The target is a CRP-like cAMP-binding protein from Sphingobacterium.

Target sequence: MQQNLNYQFLKAVLAKHKTPNDELLTAILDQSRVKSYEAKEILLRAGEIHTKIVLVQEGKAVALEKVDRTKHLDWIWSPTDVIIHASSSLEERGSDVDIVFPIASTTLEIDLIDLFRIREQFTELNYYFNQFLAQKNNKLRKHIRWVKRTDAKERIAQFRDEHKEIYYIITDELKAGYLNMSLRWFQKNK

Starting minibinder sequence: MSATEELRDLFRRVAEGKDEREDLRKTFARIRGNRTKEEFYEAFRDLRDEFGGDQISDILIALF

The two are predicted to dock like this:
Amino acid sequence: MQQNLNYQFLKAVLAKHKTPNDELLTAILDQSRVKSYEAKEILLRAGEIHTKIVLVQEGKAVALEKVDRTKHLDWIWSPTDVIIHASSSLEERGSDVDIVFPIASTTLEIDLIDLFRIREQFTELNYYFNQFLAQKNNKLRKHIRWVKRTDAKERIAQFRDEHKEIYYIITDELKAGYLNMSLRWFQKNK
Amino acid sequence: MSATEELRDLFRRVAEGKDEREDLRKTFARIRGNRTKEEFYEAFRDLRDEFGGDQISDILIALF
């Protein structure tokens, strides 16, 4: 039963882009582990090497960046999202974010080394990997447009509706930063 | 040659951006050979001071 749920979950993640080969799904699952995290547990600290690809099965993950002694909410991952940290130019040492679970969460995780080896047998994996990176870029572009086009009350309401599970758990300071507004303006309009 | 030494050379080449991507991928595949994941994790830790953890992470993504 658990293995069937993980198979269908992985299939759903990949099928957002195209229907996957069953042999590829099995190969990925054979090298994958389900992991449970308690609320406030850290997936990766700033400066650590990101050797895994992490799929959010249940819960939420957030990227927290330290800016001038304050934490900034940089990103949110929801169920079926893929956590791949690609954050900096290869010519420069990168940005520092922690990835944490603000609520109890479960993940499906696979080491990059295992994925490199699966890719040698299943070149189709290249397509999915490129789609995961492109999807994040598209979501970033949509986020930028959204914060430019919406008023404060509408933006806060839409954030609350999309992220009900963490809205009352994370601080107003983090929400304001993510929504591109001052803490004072957020509190006035929440 | 150790995994650390071969990866150092490869990582420098990836960071410099002068080599063809497919050549770098083939080199990484050769380095992977029969080595264990534990050998790679040890090498990544050895190289962390030289490249930084975030840069190593980005290099690994670029090699995929």

All structures and binding outcomes described here come from computational prediction, not from measurement.

## Positions 54 and 61

What does D54→H + I61→F do to the starting binder, our initial baseline? Predicted affinity is lower, so the baseline stays. Histidine removes a negative charge near target D96 and adds contact with target S87. Phenylalanine keeps isoleucine's contacts with target I84 and F129 and also reaches I53, A86 and L112. Binder E50 loses its backbone hydrogen bond to target R93, but the contacts do not clearly explain the decline.

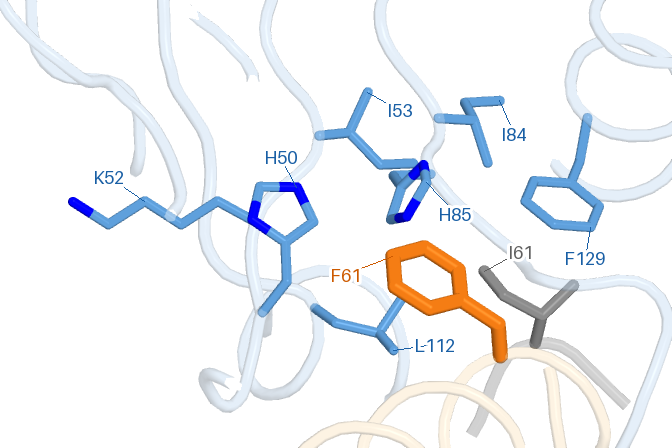
I61→F near target I53, I84, L112 and F129, with the old side chain gray, the new one orange and target residues blue. These views use one predicted model apiece and draw its polar contacts as dashes; only those that persist from model to model count as bonds in the text.

## Positions 50 and 64

How does E50→V + F64→Y fare? It is expected to reduce affinity sharply, and the mutant cannot be placed reliably on the target. Binder F64, the C-terminal residue, normally nestles among target L115, F116, R119, L125 and F129. A hydroxyl may be unwelcome in this largely nonpolar pocket, though the accompanying change at E50 could also matter.

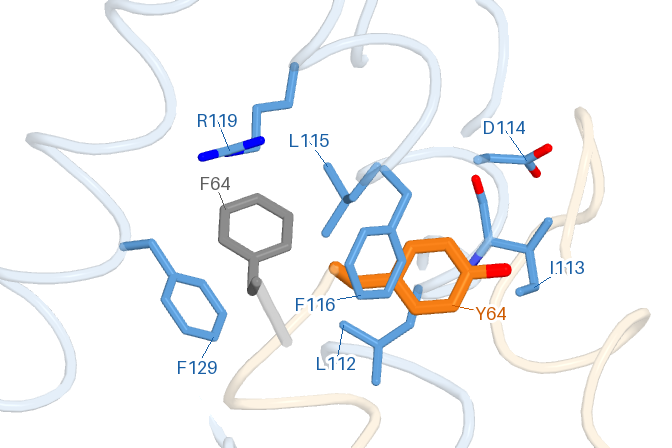
F64→Y, overlaid on the baseline pose, near target L115, F116, R119 and F129.

## Positions 35, 41 and 58

What follows from R35→Y + Y41→H + D58→A? The predicted effect is strongly negative, with no trustworthy complex. In the baseline, the backbone of binder R35 hydrogen-bonds to target R117, Y41 to target D111, and D58 to target S87 and S88. Alanine cannot make side-chain hydrogen bonds, and the shorter histidine may fall short of D111.

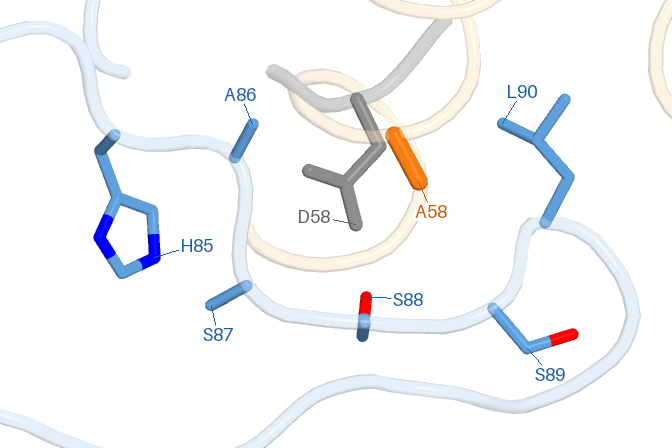
D58→A, overlaid on the baseline pose, beside target A86, S87 and S88.

## Positions 25 and 63

What about R25→D + L63→K? The pair is predicted to be severely damaging and leaves the binding mode uncertain. Binder R25 lies near target R119, so aspartate could in principle turn repulsion into attraction. Lysine, however, puts a positive charge where leucine rested on target F116, which may outweigh any gain.

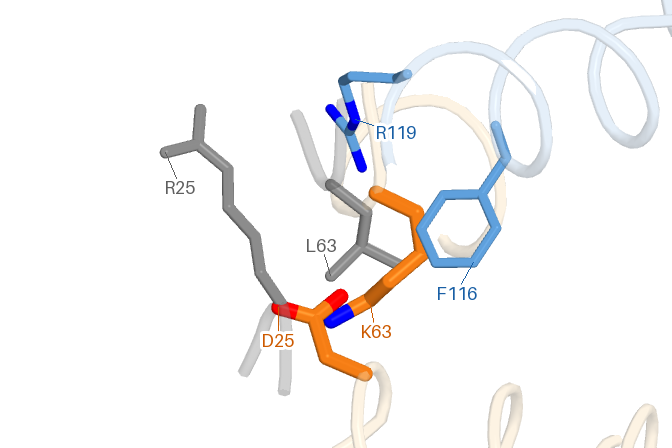
L63→K and R25→D with target F116 and R119.

## Positions 51 and 64

Does F51→I + F64→S change the prediction? It is computed to be highly unfavorable, and no dependable placement emerges. Binder F51 only grazes target R93, whereas F64 fills a pocket. Small, polar serine would leave that pocket mostly empty, making it the likelier cause.

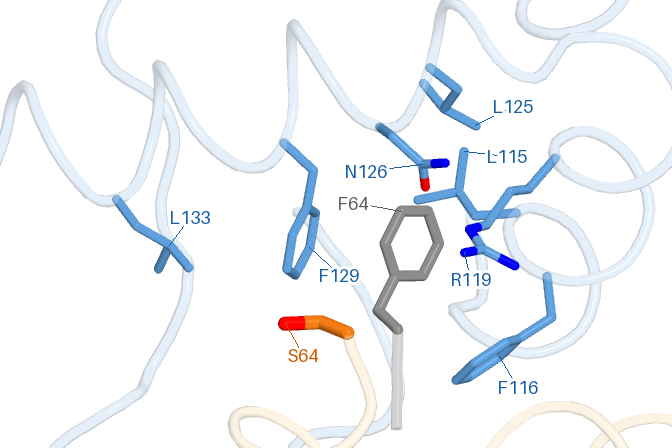
F64→S, overlaid on the baseline pose, among target L115, F116, L125 and F129.

## Positions 28 and 59

What is the effect of F28→Y + I59→V? Predicted affinity is much lower, and the binder's position becomes unclear. Binder F28 lies against target F116, while I59 just brushes target L90. Both substitutions are conservative, and the contacts offer no firm explanation; the added hydroxyl or the lost methyl group might disturb the binder's own packing.

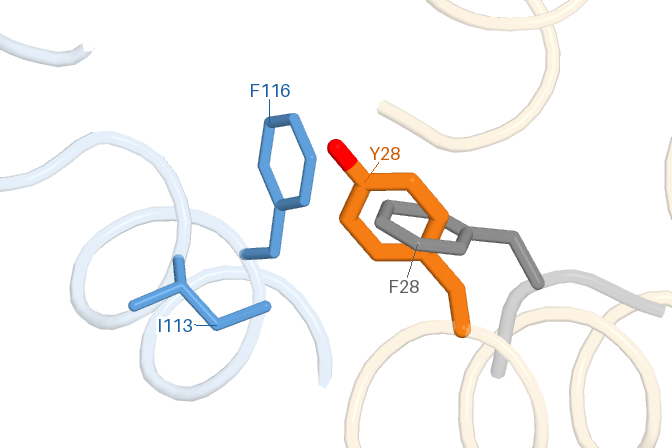
F28→Y near target I113 and F116.

## Positions 57 and 64

How does the binder respond to S57→M + F64→V? The mutant is expected to reduce affinity greatly and yields no credible complex. Methionine cannot reproduce serine's hydrogen bond to the backbone of target H50. Valine is nonpolar but probably too short to span the pocket from target F116 to F129. This mutant alone cannot separate the two effects.

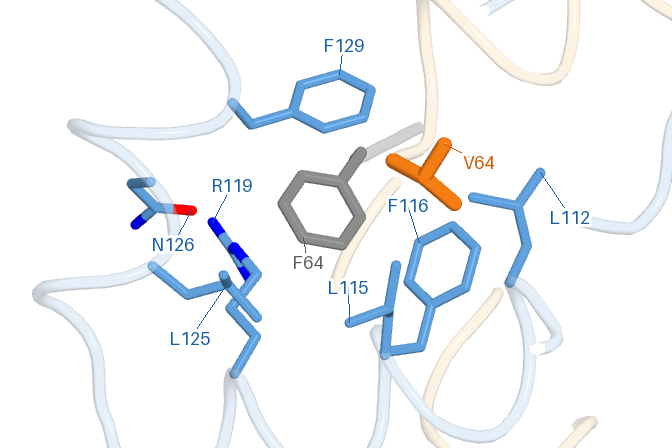
F64→V, overlaid on the baseline pose, among target L115, F116, L125 and F129.

## Positions 32 and 61

What happens with R32→L + I61→V? The pair is expected to enhance affinity and becomes the baseline. Leucine gives up arginine's salt bridge to target E120 but keeps contact with F116, adds I113 and hydrogen-bonds through its backbone to R117. Valine retains target F129 and trades I84 for H85 and L133. Binder F44 also gains contact with target I113, and binder S57 and D58 with target H85. Better nonpolar fit plausibly outweighs the lost salt bridge, though neither substitution can be credited alone.

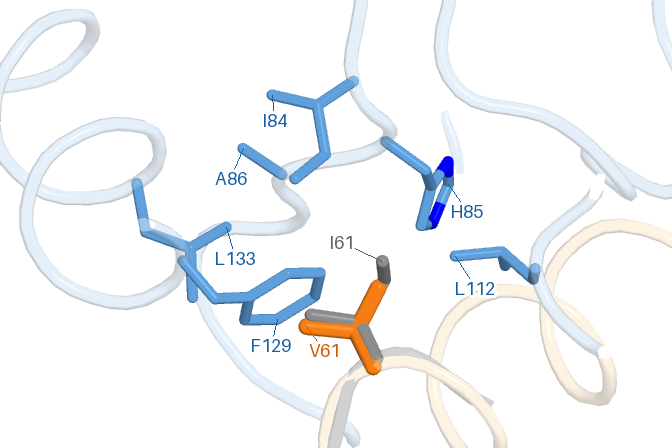
I61→V near target I84, H85, F129 and L133.

## Positions 48 and 64

With L32 and V61 in place, what does R48→F + F64→H do? The predicted effect is heavily negative, and the model finds no convincing arrangement. Binder R48 lies on target I49 and hydrogen-bonds to the backbone of G47, a bond phenylalanine's side chain cannot make. Histidine keeps a ring at position 64, but one that may be too small and polar.

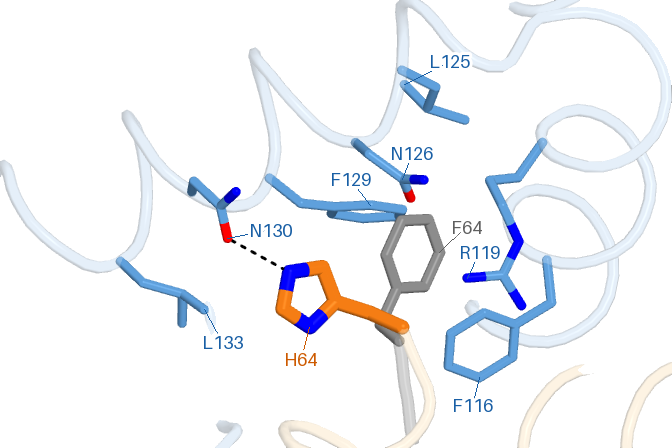
F64→H near target F116, R119, L125 and F129.

## Positions 37, 53 and 63

How does K37→N + G53→N + L63→M compare? Predicted affinity is far lower, with the docking left in doubt. Neutral asparagine cannot preserve the salt bridges from binder K37 to target D111 and D114. Binder G53 skims target G47 to I49, where a side chain might crowd, and methionine may sit differently from leucine on target F116.

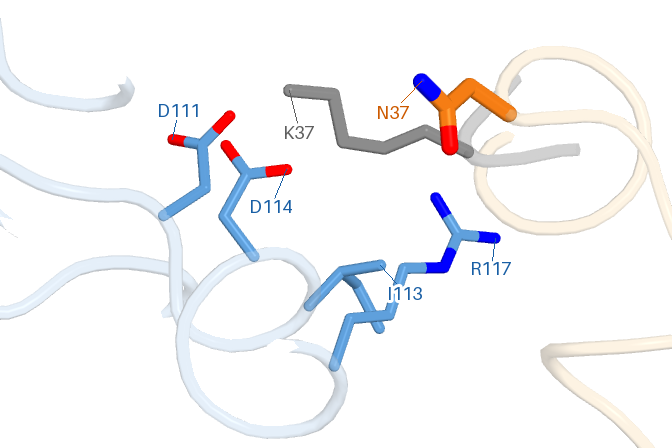
K37→N, overlaid on the baseline pose, near target D111, I113 and D114.

## Positions 37 and 54

What comes of K37→E + D54→L? It is predicted to be very damaging, and no reliable binding geometry appears. Leucine would remove the like-charge pairing of binder D54 with target D96. Glutamate, though, would create another with target D111 and D114, replacing attraction with probable repulsion.

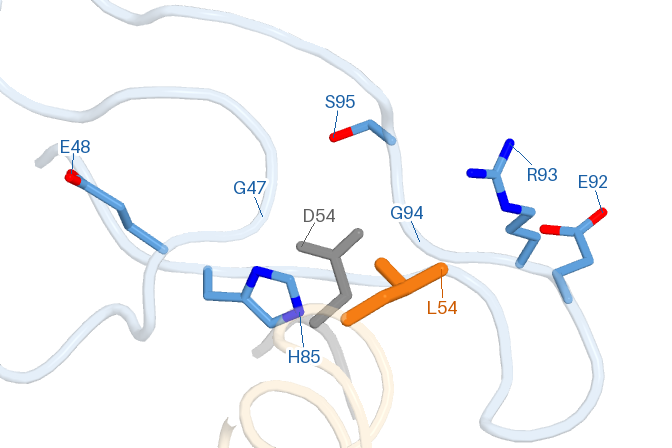
D54→L, overlaid on the baseline pose, near target H85, G94 and S95.

## Positions 35 and 63

What is predicted for R35→T + L63→Y? The combination is computed to be strongly unfavorable. Threonine keeps the hydrogen bond to target R117, which needs only the binder's backbone. Tyrosine loses leucine's contact with target F116 and its backbone bond to R119, and finds no lasting partner. Binder L60 picks up F116, but F44, S57 and D58 each lose target contacts, suggesting that the disturbance spreads.

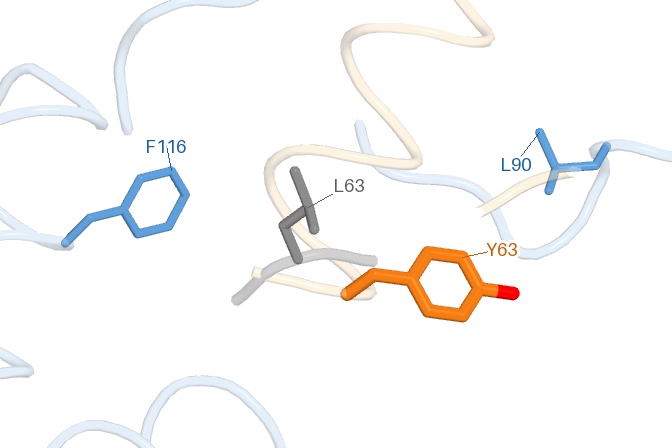
L63→Y with target L90 and F116.

## Positions 32, 54 and 64

Where does L32→M + D54→S + F64→N lead? It is expected to reduce affinity substantially. Serine turns the like-charge pairing with target D96 into a hydrogen bond, but methionine holds only target F116, letting go of I113 and R117. Asparagine keeps the backbone bond to target R119 and touches F129, while losing the packing on L115, F116, R119 and L125. A new hydrogen bond apparently cannot repay so much lost nonpolar contact.

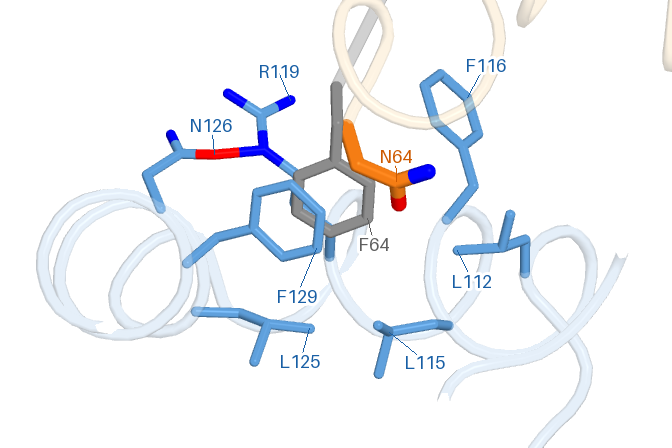
F64→N among target L115, F116, R119, L125 and F129.

## Positions 44 and 48

What does F44→G + R48→Q bring? The predicted effect is negative by a wide margin. Glycine removes the ring that lay on target I113 and may also destabilize the binder's third helix. Glutamine still touches target I49 but loses the hydrogen bond to the backbone of G47. New contacts from binder D58 to target S87 and from binder A62 to target L90 seem not to compensate.

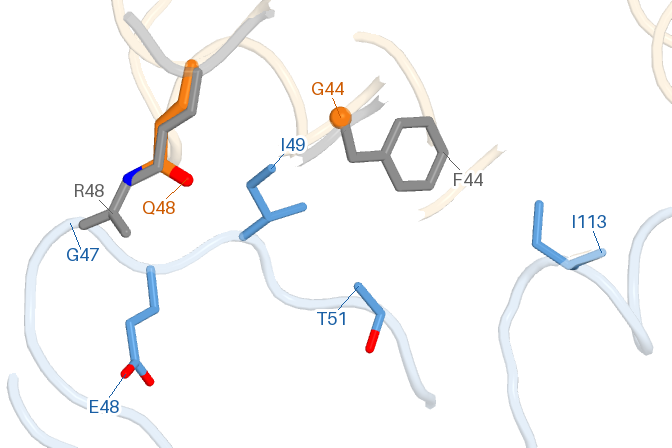
R48→Q and F44→G near target G47, I49, T51 and I113.

## Positions 54, 57 and 58

How does D54→E + S57→M + D58→S perform? It is predicted to be advantageous and is carried forward as the baseline. The longer glutamate no longer sits close to target D96; it lies against H85 and G94 and hydrogen-bonds to the backbone and side chain of S95. Methionine exchanges contacts with target H50 and H85 for packing on T51 and L112. Serine gives up target H85 and L90, touching A86 and bonding to the backbone of S87. Binder K37 retains its salt bridge to target D114, though not to D111.

The gain belongs to the trio as a whole. Still, the presence of M57 here suggests that valine was the main trouble in S57→M + F64→V.

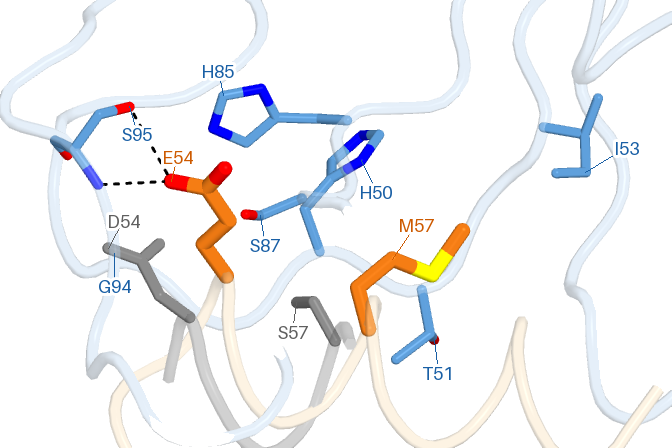
D54→E and S57→M near target H50, T51, H85, G94 and S95.

## Positions 30, 48 and 55

What does R30→A + R48→H + Q55→G do to this baseline? It is predicted to be tolerated, with affinity about unchanged, and is not adopted. Binder position 30 has no persistent target contact either way. Histidine keeps target I49 and adds a hydrogen bond to the backbone of G47. Glycine loses all of glutamine's contacts with target L90 to R93, so these are either dispensable or offset by the other changes.

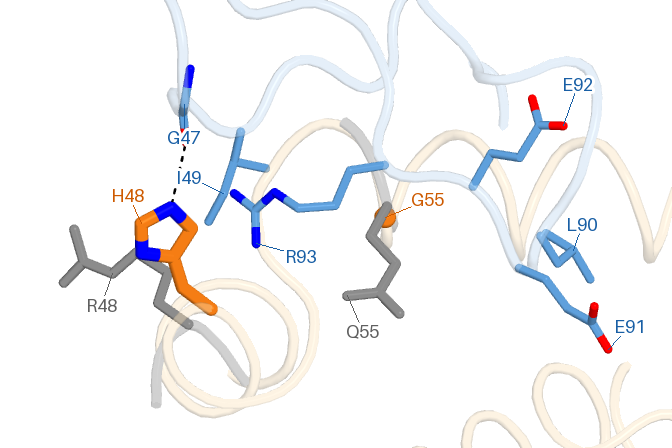
R48→H and Q55→G near target G47, I49 and L90 to R93.

## Positions 37 and 56

How about K37→I + I56→Y? Predicted affinity is drastically lower, and the complex is too uncertain to interpret. Isoleucine at 37 could still touch target I113 but cannot form a salt bridge with D114. Tyrosine may be too bulky where binder I56 meets target I49.

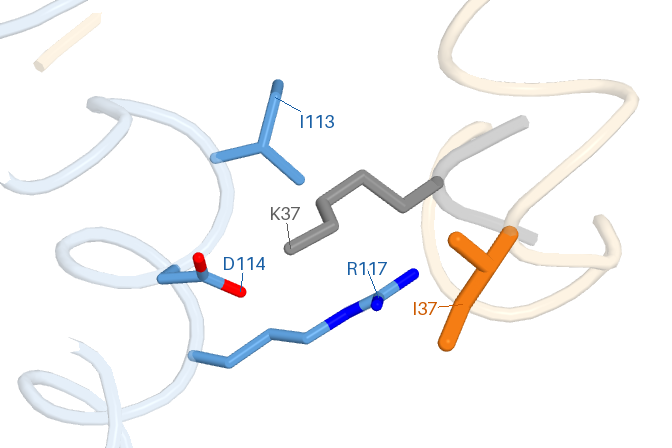
K37→I, overlaid on the baseline pose, near target I113, D114 and R117.

## Positions 15 and 60

What results from A15→N + L60→M? The pair is computed to be unfavorable, and the baseline stands. Asparagine loses alanine's faint contact with target L90 and E91. Methionine keeps target F116 but shifts from T51 to I113. Binder F44 loses I113, and the hydrogen bonds from binder E50 to target R93 and from binder E54 to the side chain of target S95 disappear. Branched leucine may hold this arrangement better than flexible methionine.

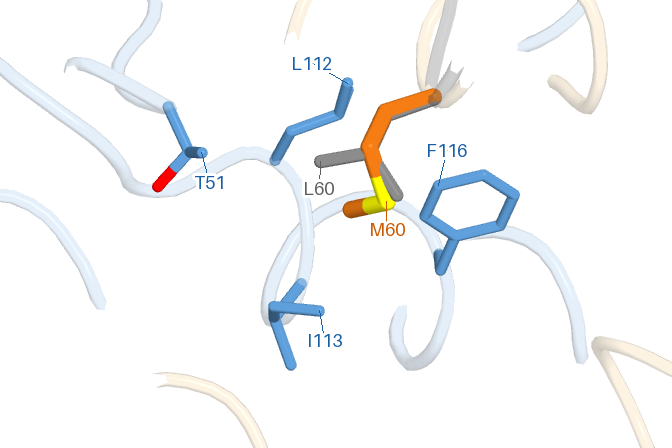
L60→M near target T51, L112, I113 and F116.

## The resulting design and what the target favors

The best design carries R32→L + D54→E + S57→M + D58→S + I61→V. Its interface is modelled with confidence, and its predicted affinity is much higher than that of the starting binder.

Final sequence: MSATEELRDLFRRVAEGKDEREDLRKTFARILGNRTKEEFYEAFRDLRDEFGGEQIMSILVALF

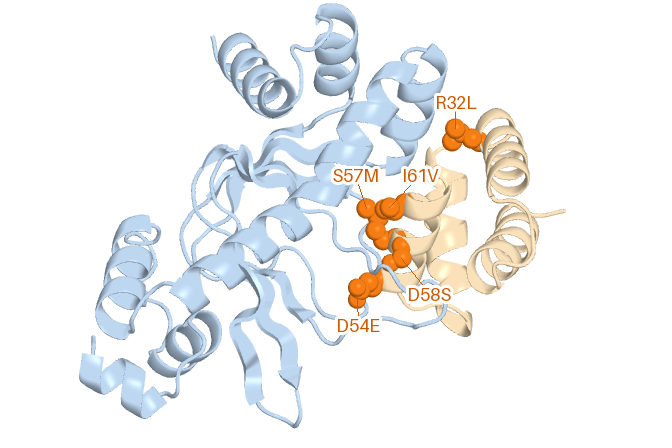
The whole final complex, with the target pale blue, the binder pale orange and side chains that differ from the start as orange spheres.

Because substitutions were always combined, preferences at single positions are inferences. The predictions favor a broad nonpolar face over target L112, I113 and F116, supplied by binder F28, L32, F40, F44, M57, L60 and L63. They favor phenylalanine at 64, filling the pocket around target L115, F116, L125 and F129, with a compact valine at 61 beside target F129 and L133 and isoleucine at 56 on target I49.

Around that face, the predictions favor a positive side chain at binder position 37 for target D114, tyrosine at 41 for target D111, glutamate at 54 reaching target S95, and a small hydrogen-bond donor at 58 for the backbone of target S87. Binder positions 30, 48 and 55 show some latitude.

The changes to avoid are replacing binder F64, L63 or K37, since every mutant that did so has much lower predicted affinity. The predictions also argue against stripping the ring from binder F44, and against assuming that a larger side chain with more contacts makes a better fit.